Biochemist: The target is PTS sugar transporter subunit IIA: MKILEYLAPERVKLNLEGKTKIEIIKEVAQLFVKSGVLDSENLEEFVREINEREKLTPTGMQDGIAIPHARTPLVTKISLALGISSEGVDFESMDGEPSKLIFMIAAPEETKKEHLDLLAEISKLSYEEELVEQIENVKSAEEIFEKLKNI

The starting design is a 93-residue minibinder: NKISEKDKEAWRKRGQRILDWYEKKHEPNPKRLFLAFLSSLEIIVTAVEKDFGVDGSKLLDSVEEAMEVDDPDIFQKIANQLMDEFDEFLENN

Co-folded model of the target and the binder:
């Protein structure tokens, strides 16, 4: 499985402007609308679903990665978005560090195994410190795809 | 063995970090905290499965059974048991 199979260039935003978890979730969720995998009229409901999932179990991982996600009928296939926040945002991470790489997953309800596999692949990035630092400093979505291409 | 001793130690340390976080986190809802621990363990077991081509299904089944438990008085006991199972999972592969 490759992370890039679920990501598209239009679902990458390099300079997230949000300062709080709620703001970042809204900002990254917009990328699903931009790419056409989520209808714009469903944006507010999708954001609510992500926030409700975050309340149940926070998704701030280790080493600057957060993986906000939800199972939702609002999409027809697993889709991934990536936002980069140079300042970092508090996602209640396990190591107490701010999250700079925000990987958001929208998954149909019947894709639990594939969804868990994607979560696991993204979580493994926290063990690749050089790669995480390189992704944080990219200047284009193309560079992100180059960095992730061999994972 | 499919997992080197170096990799077993690295993953054991990551699992211990999850347990340490669980034991020190102040959360007024004990079920919410317990589910966060379980979800984190599920993710790292899946990551080990994928990295090394090993079978963690027995442990993953134990994690899913634990998600159904509502009695907070036994959450810590279950967390300790699951970490022992995780350590065995690493040792046996």
């Amino acid at each position: 499985m490759k992370i890039l199979e679920y990501l598209a260039p239009e679902r990458v935003k390099l300079n997230l402007e949000g300062k709080t978890k709620i703001e970042i979730i809204k900002e990254v969720a917009q990328l699903f609308v931009k790419s056409g995998v989520l209808d714009s009229e469903n944006l507010e409901e999708f954001v609510r679903e992500i926030n409700e999932r975050e309340k149940l179990t926070p998704t701030g991982m280790q080493d600057g990665i957060a993986i906000p996600h939800a199972r939702t009928p609002l999409v027809t296939k697993i889709s991934l978005a990536l936002g980069i926040s140079s300042e970092g945002v508090d996602f209640e991470s396990m190591d107490g560090e701010p999250s700079k790489l925000i990987f958001m997953i929208a998954a149909p309800e019947e894709t639990k195994k594939e969804h868990l596999d994607l979560l696991a692949e993204i979580s493994k990035l926290s063990y690749e410190e050089e790669l995480v630092e390189q992704i944080e400093n990219v200047k284009s979505a193309e560079e992100i795809f180059e960095k992730l291409k061999n994972i | 063995n499919k997992i080197s001793e170096k990799d077993k130690e690295a993953w054991r340390k990551r699992g211990q970090r999850i347990l340490d976080w669980y034991e020190k986190k102040h959360e007024p809802n004990p079920k919410r905290l317990f589910l966060a621990f379980l979800s984190s363990l599920e993710i790292i077991v899946t990551a080990v499965e994928k990295d090394f081509g090993v079978d963690g299904s027995k442990l993953l089944d134990s994690v899913e059974e634990a998600m159904e438990v509502d009695d907070p008085d036994i959450f810590q006991k279950i967390a300790n048991q699951l970490m022992d199972e995780f350590d065995e999972f690493l040792e046996n592969n």

How does it sit?

Structural biologist: Binder helix 2 runs from the target's E54 to P58 stretch across to the helix bearing L116, A120 and K124. Binder helix 1 meets target Q62, M94 and Y127, and helix 3 reaches target K112. These structures and all the binding outcomes are computational estimates, and none has been measured.

Biochemist: Take that as the reference. With binder edits R17N, S40F and E64Q, is binding tightened or loosened?

Structural biologist: R17 hydrogen-bonds to target Q62, S40 grazes target M94, and E64 forms a salt bridge with target K112. Loosened, the prediction says. No reliable pose emerges. Lost polar contacts or added bulk could be responsible, but this design cannot separate them.

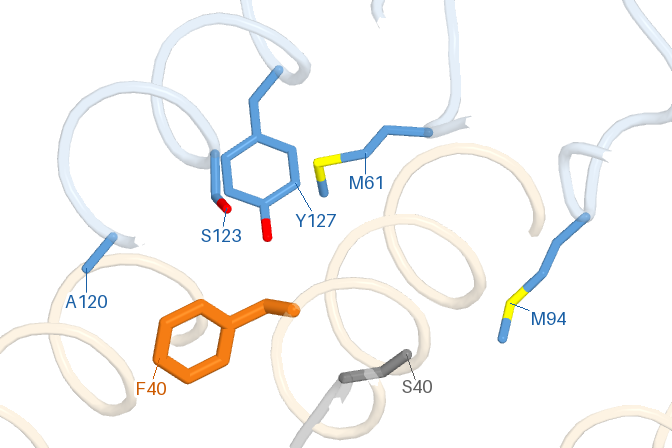
S40F near target M61, M94 and S123, with the old side chain gray, the new one orange and target residues blue. These views use one predicted model apiece and draw its polar contacts as dashes; a bond that most other predictions lack is treated as absent in the text.

Biochemist: Should W11Q, R14M and A36G go into affinity maturation?

Structural biologist: W11 and R14 in helix 1 lie against target Y127, and A36 in helix 2 against target T57. No; together they are predicted to undermine binding. The placement becomes uncertain. Uncovering the tyrosine may hurt, as may putting flexible glycine in a helix.

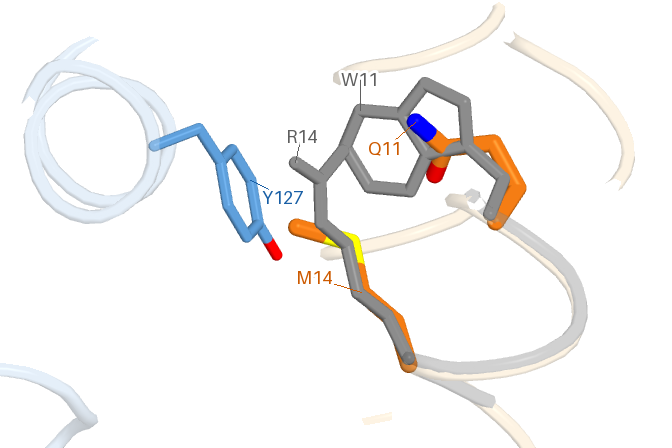
R14M and W11Q beside target Y127, with the variant laid onto the earlier pose.

Biochemist: In the model, does I43T tighten or loosen the complex?

Structural biologist: I43, in helix 2, lightly touches target L116, L119, A120 and S123. The edit loosens the modelled complex greatly, leaving no dependable pose. Light as its contacts are, isoleucine probably covers a mostly nonpolar patch that suits the smaller, polar threonine poorly.

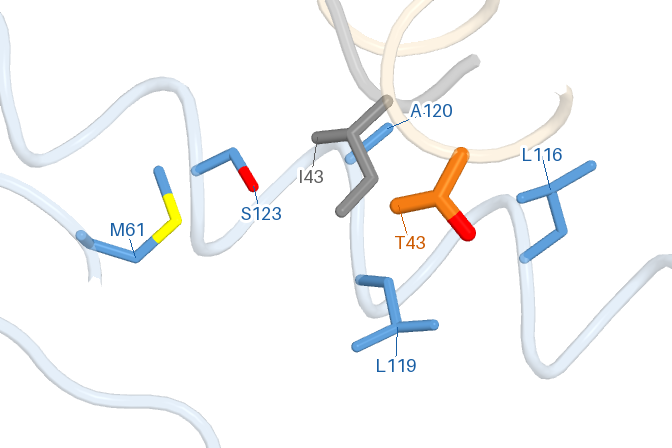
I43T among target M61, L116, L119, A120 and S123.

Biochemist: Is binding tighter or looser with S40Y alone?

Structural biologist: S40, also in helix 2, only just reaches target M94. Looser, by the look of the prediction. There is no trustworthy pose to inspect, but an aromatic ring may be too large here, which would also fit the design containing S40F.

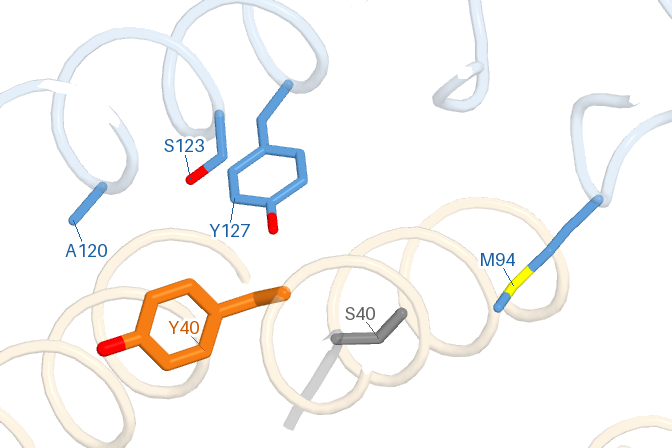
S40Y with target M94, A120, S123 and Y127.

Biochemist: Does E42M belong in the maturation round?

Structural biologist: E42 in helix 2 rests on target L116. It is optional; predicted binding is about the same, so the reference stays. Methionine rests on that leucine too, suggesting that the contact depends on the side chain's carbon stem more than its charge.

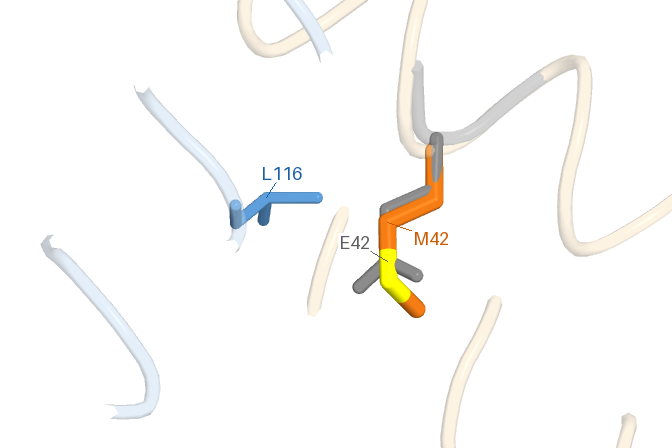
E42M beside target L116.

Biochemist: What does W21Q do to the modelled complex?

Structural biologist: W21 in helix 1 lies against target M94. The edit loosens the complex in the model, and no pose is convincing. Glutamine perhaps gives up the ring's contact with methionine without gaining anything in return.

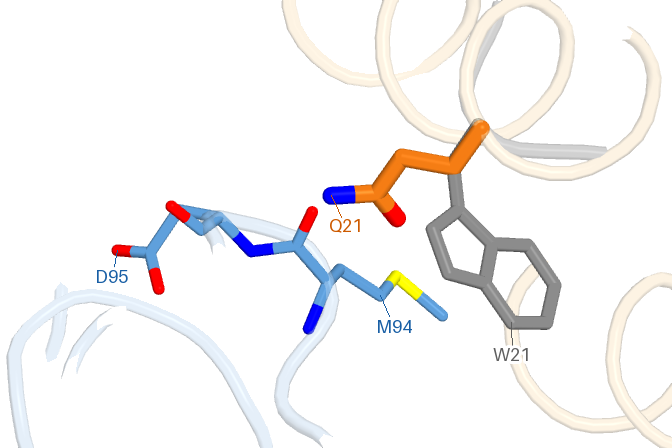
W21Q near target M94 and D95, with the variant laid onto the earlier pose.

Biochemist: With K50Q, is binding tightened or loosened?

Structural biologist: K50, late in helix 2, leans on target D117 and E121. Predicted binding is tightened greatly, and this becomes the reference. Q50 hydrogen-bonds to target K124 and the backbone of target D117. A neutral amide both donates and accepts hydrogen bonds, which plausibly suits this patch of mixed charges.

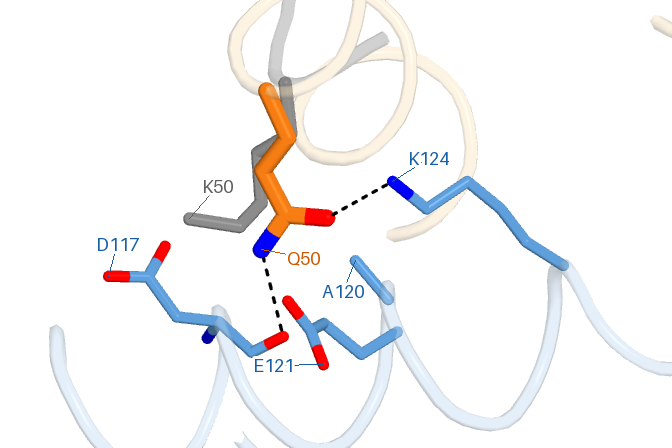
K50Q with target D117, A120, E121 and K124.

Biochemist: Should W21N join it?

Structural biologist: That again replaces the tryptophan lying on target M94. Yes; it is expected to boost binding and is carried forward. N21 touches target M94 and D95, while binder R17 gains salt bridges to target D63 and D95, and binder K25 bonds to the backbone of target S93. The shorter side chain may let its neighbors settle against these loops. Why glutamine fares differently is unclear, though that design also lacks Q50.

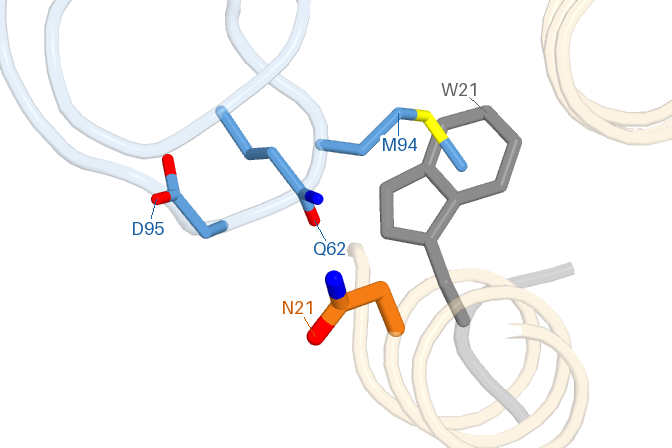
W21N with target Q62, M94 and D95.

Biochemist: Computationally, does R32G tighten or loosen the complex?

Structural biologist: R32, early in helix 2, hydrogen-bonds to the target backbone at E54 and K55, contacts target L56 and P58, and pairs with target E92. The modelled complex is far looser. Glycine keeps no stable contact and the binder sits differently, so arginine probably anchors this end.

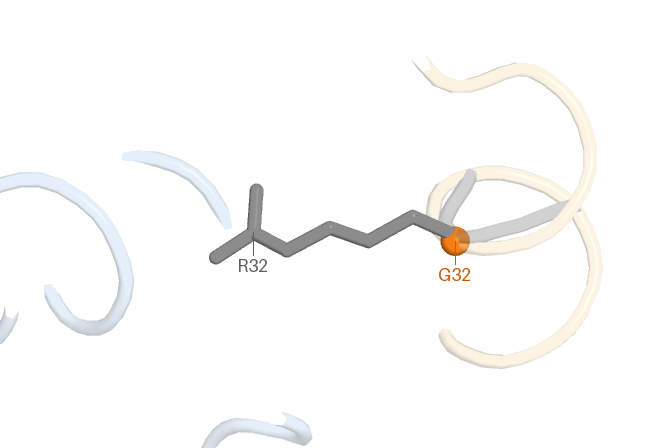
R32G, with the old binder laid onto the new pose and no target residue close enough to draw.

Biochemist: And with Q50R, tighter or looser?

Structural biologist: Q50 links target K124 and the D117 backbone while touching target E121. Much looser, as computed. No credible pose remains. Arginine's side chain cannot accept a hydrogen bond from that lysine, and its bulky charged tip may fit poorly beside it.

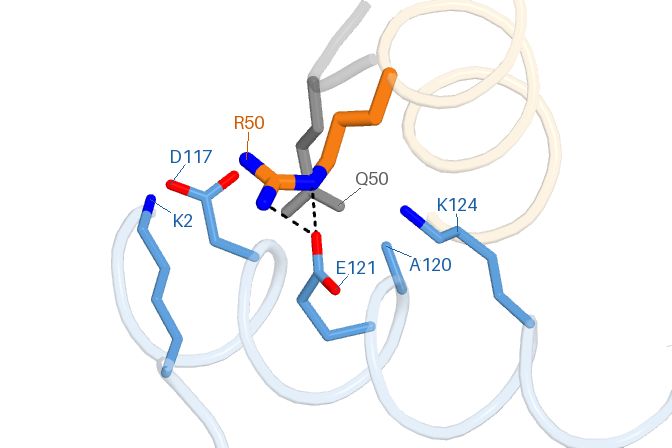
Q50R with target D117, E121 and K124.

Biochemist: Should A36Q, S39L and E42Q go forward together?

Structural biologist: All are in helix 2. A36 touches target P58 and M94, with its backbone bonded to target T57; S39 skims target R53 and T57; E42 rests on target L116. Yes; predicted binding improves, making this the reference. Q36 keeps the P58 and M94 contacts and hydrogen-bonds to the target backbone at G60 and E92. L39 settles on T57, and Q42 stays on L116. Both the new bonds and the fuller packing could help, but no single edit can be credited.

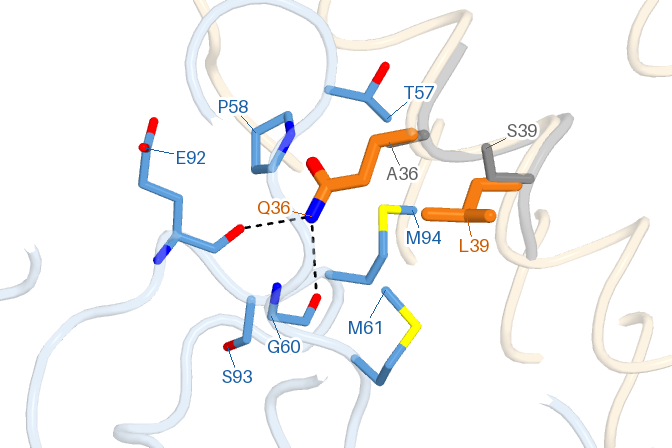
A36Q and S39L with target T57, P58, G60, E92 and M94.

Biochemist: Does T46V tighten or loosen the modelled complex?

Structural biologist: T46 in helix 2 sits against target L116 and A120. Neither; the prediction hardly moves, and T46 stays. Valine retains the A120 contact, while binder E49 loses a salt bridge to target K113. The similar branched shape probably makes valine an adequate substitute.

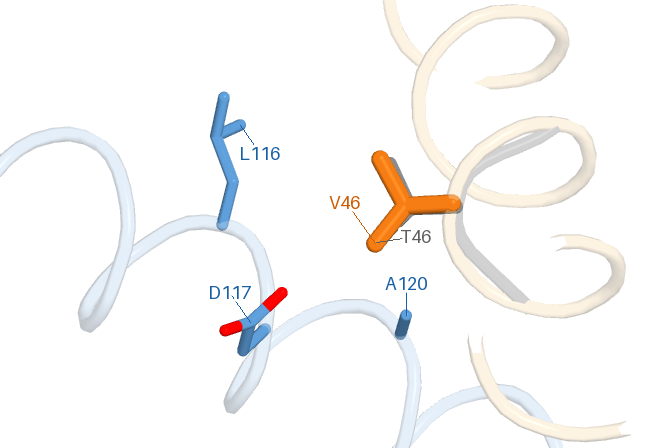
T46V with target L116, D117 and A120.

Biochemist: Is binding tightened or loosened by A47M?

Structural biologist: A47, next along the helix, touches target K124. Seemingly neither, in the model, so the reference keeps alanine. Methionine spreads across target A120, S123, K124 and Y127. The contacts don't explain why that broader reach brings no gain.

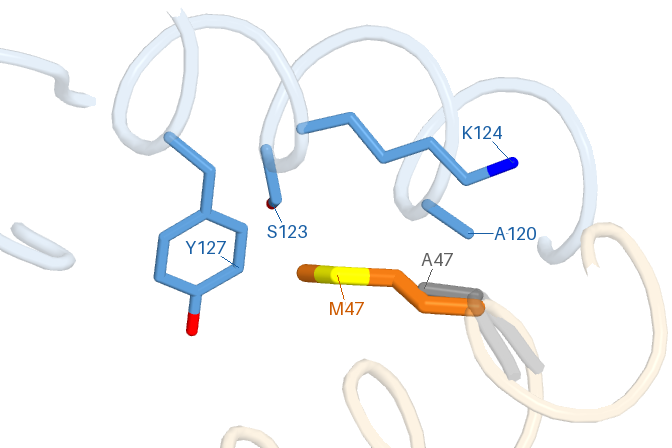
A47M with target A120, S123, K124 and Y127.

Biochemist: Is W11Y one for affinity maturation?

Structural biologist: W11 lies against target Y127. Optional; computed binding seems unaffected, and W11 stays. Tyrosine makes the same contact, so either aromatic ring appears to serve.

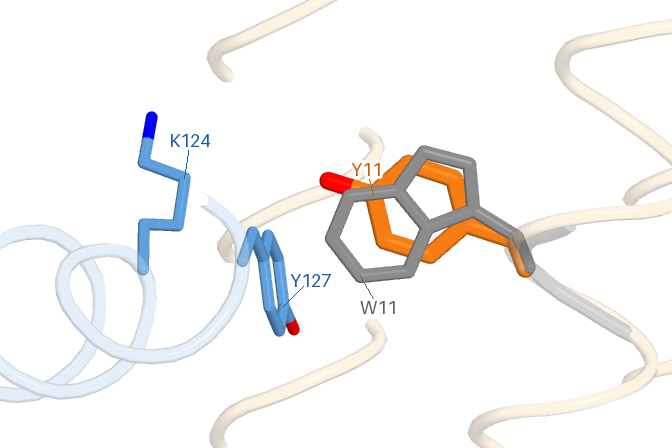
W11Y beside target K124 and Y127.

Biochemist: In the model, do K25V, Q36E and F37T tighten or loosen the complex?

Structural biologist: K25, in a binder loop, bonds to the backbone of target E92. In helix 2, Q36 bonds to the target backbone at G60 and E92, and F37 brushes target M94. The edits loosen the predicted complex severely. The binder shifts: E36 pairs with target R53, V25 and T37 make only glancing contacts, and binder R17 loses its salt bridges. Glutamate cannot donate hydrogen bonds as glutamine does, which may contribute, although the other edits could matter as much.

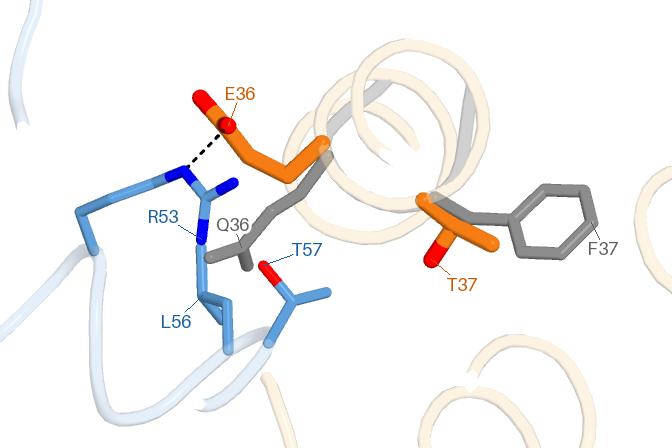
Q36E and F37T near target R53, L56 and T57, with the old binder laid onto the new pose.

Biochemist: With Q50K, restoring the lysine, is binding tighter or looser?

Structural biologist: Q50 still bonds to target K124 and the D117 backbone. Apparently neither, by the prediction, and Q50 stays. Lysine lies against target D117 and E121, now with a salt bridge to D117. That bridge, or the edits adopted since K50Q, may compensate. An edit's worth can depend on the design around it.

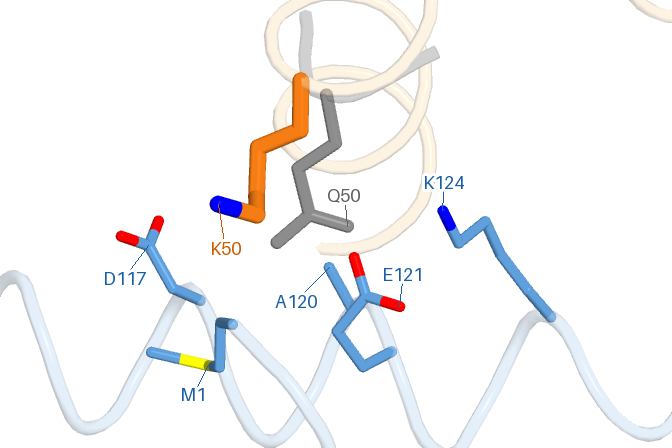
Q50K with target D117, E121 and K124.

Biochemist: Should N21M go into the round?

Structural biologist: N21 hydrogen-bonds to target Q62 and touches target M94 and D95. It is optional; expected binding is similar, so the reference holds. Methionine touches the same residues without the hydrogen bond, perhaps making up the difference through packing.

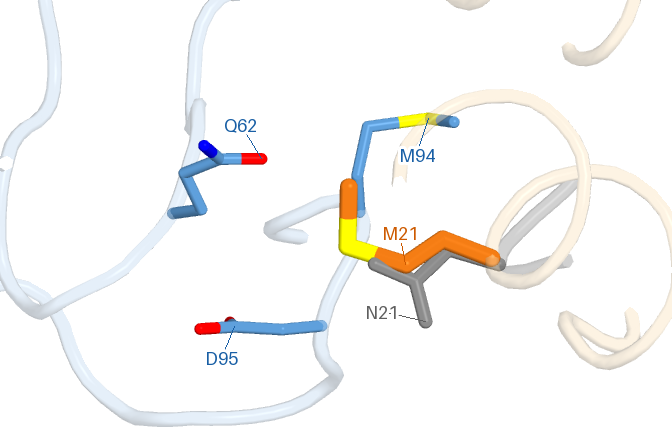
N21M with target Q62, M94 and D95.

Biochemist: Do R14I, L39S and Q50K tighten or loosen the computed complex?

Structural biologist: R14 rests on target Y127, L39 on target T57, and Q50 bonds to target D117 and K124. They loosen it greatly in the model. I14 still meets Y127, but S39 hardly reaches the target, K50 makes neither hydrogen bonds nor a salt bridge, and binder D51 sits near the like-charged target E121. Since Q50K alone is tolerated, the cost presumably involves the other edits or the combination.

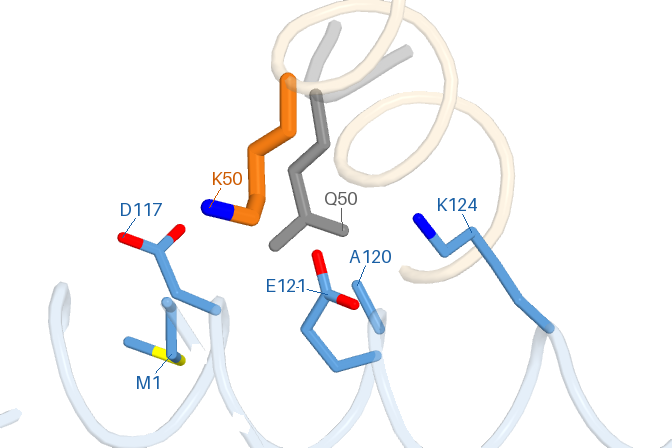
Q50K in the combined design, with target D117, E121 and K124.

Biochemist: Which design comes out best overall?

Structural biologist: The one carrying W21N, A36Q, S39L, E42Q and K50Q. Its modelled interface is confident, and it is predicted to bind far better than the start.

Its sequence is: NKISEKDKEAWRKRGQRILDNYEKKHEPNPKRLFLQFLLSLQIIVTAVEQDFGVDGSKLLDSVEEAMEVDDPDIFQKIANQLMDEFDEFLENN

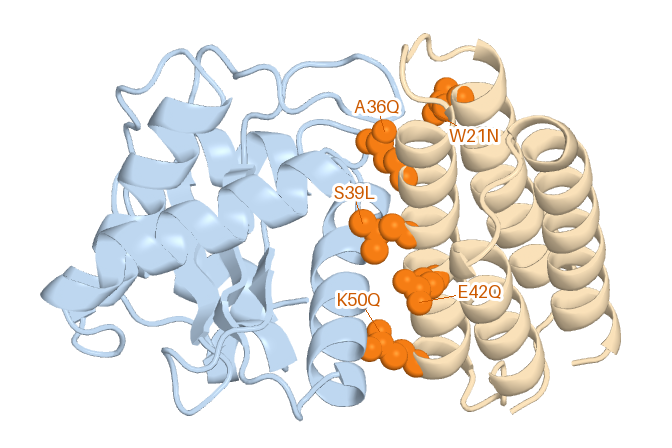
The whole final complex, with the target pale blue, the binder pale orange and side chains that differ from the start as orange spheres.

Biochemist: So what does this target want from a binder?

Structural biologist: The predictions favor a helix 2 with hydrogen-bonding ends and a largely nonpolar middle. At one end, R32 holds target E92 and the backbone of target E54 and K55. In the middle, hydrophobic I43 meets target L119. At the other end, Q50 links target D117 and K124, with lysine an equal only in some settings. Q36, bonding to the target's loop backbones, and L39, on target T57, are favored as part of a set with Q42.

On helix 1, they favor an aromatic residue at 11 against target Y127, and asparagine or methionine at 21 against target M94, with R17 nearby pairing with target D63 and D95. Binder positions 42, 46 and 47 have some latitude.

They argue against glycine at 32, threonine at 43, arginine at 50, an aromatic ring at 40 and, at least in the starting design, glutamine at 21. Glutamate or glycine at 36 and the loss of R14 or R17 also look risky, though those appear only alongside other edits.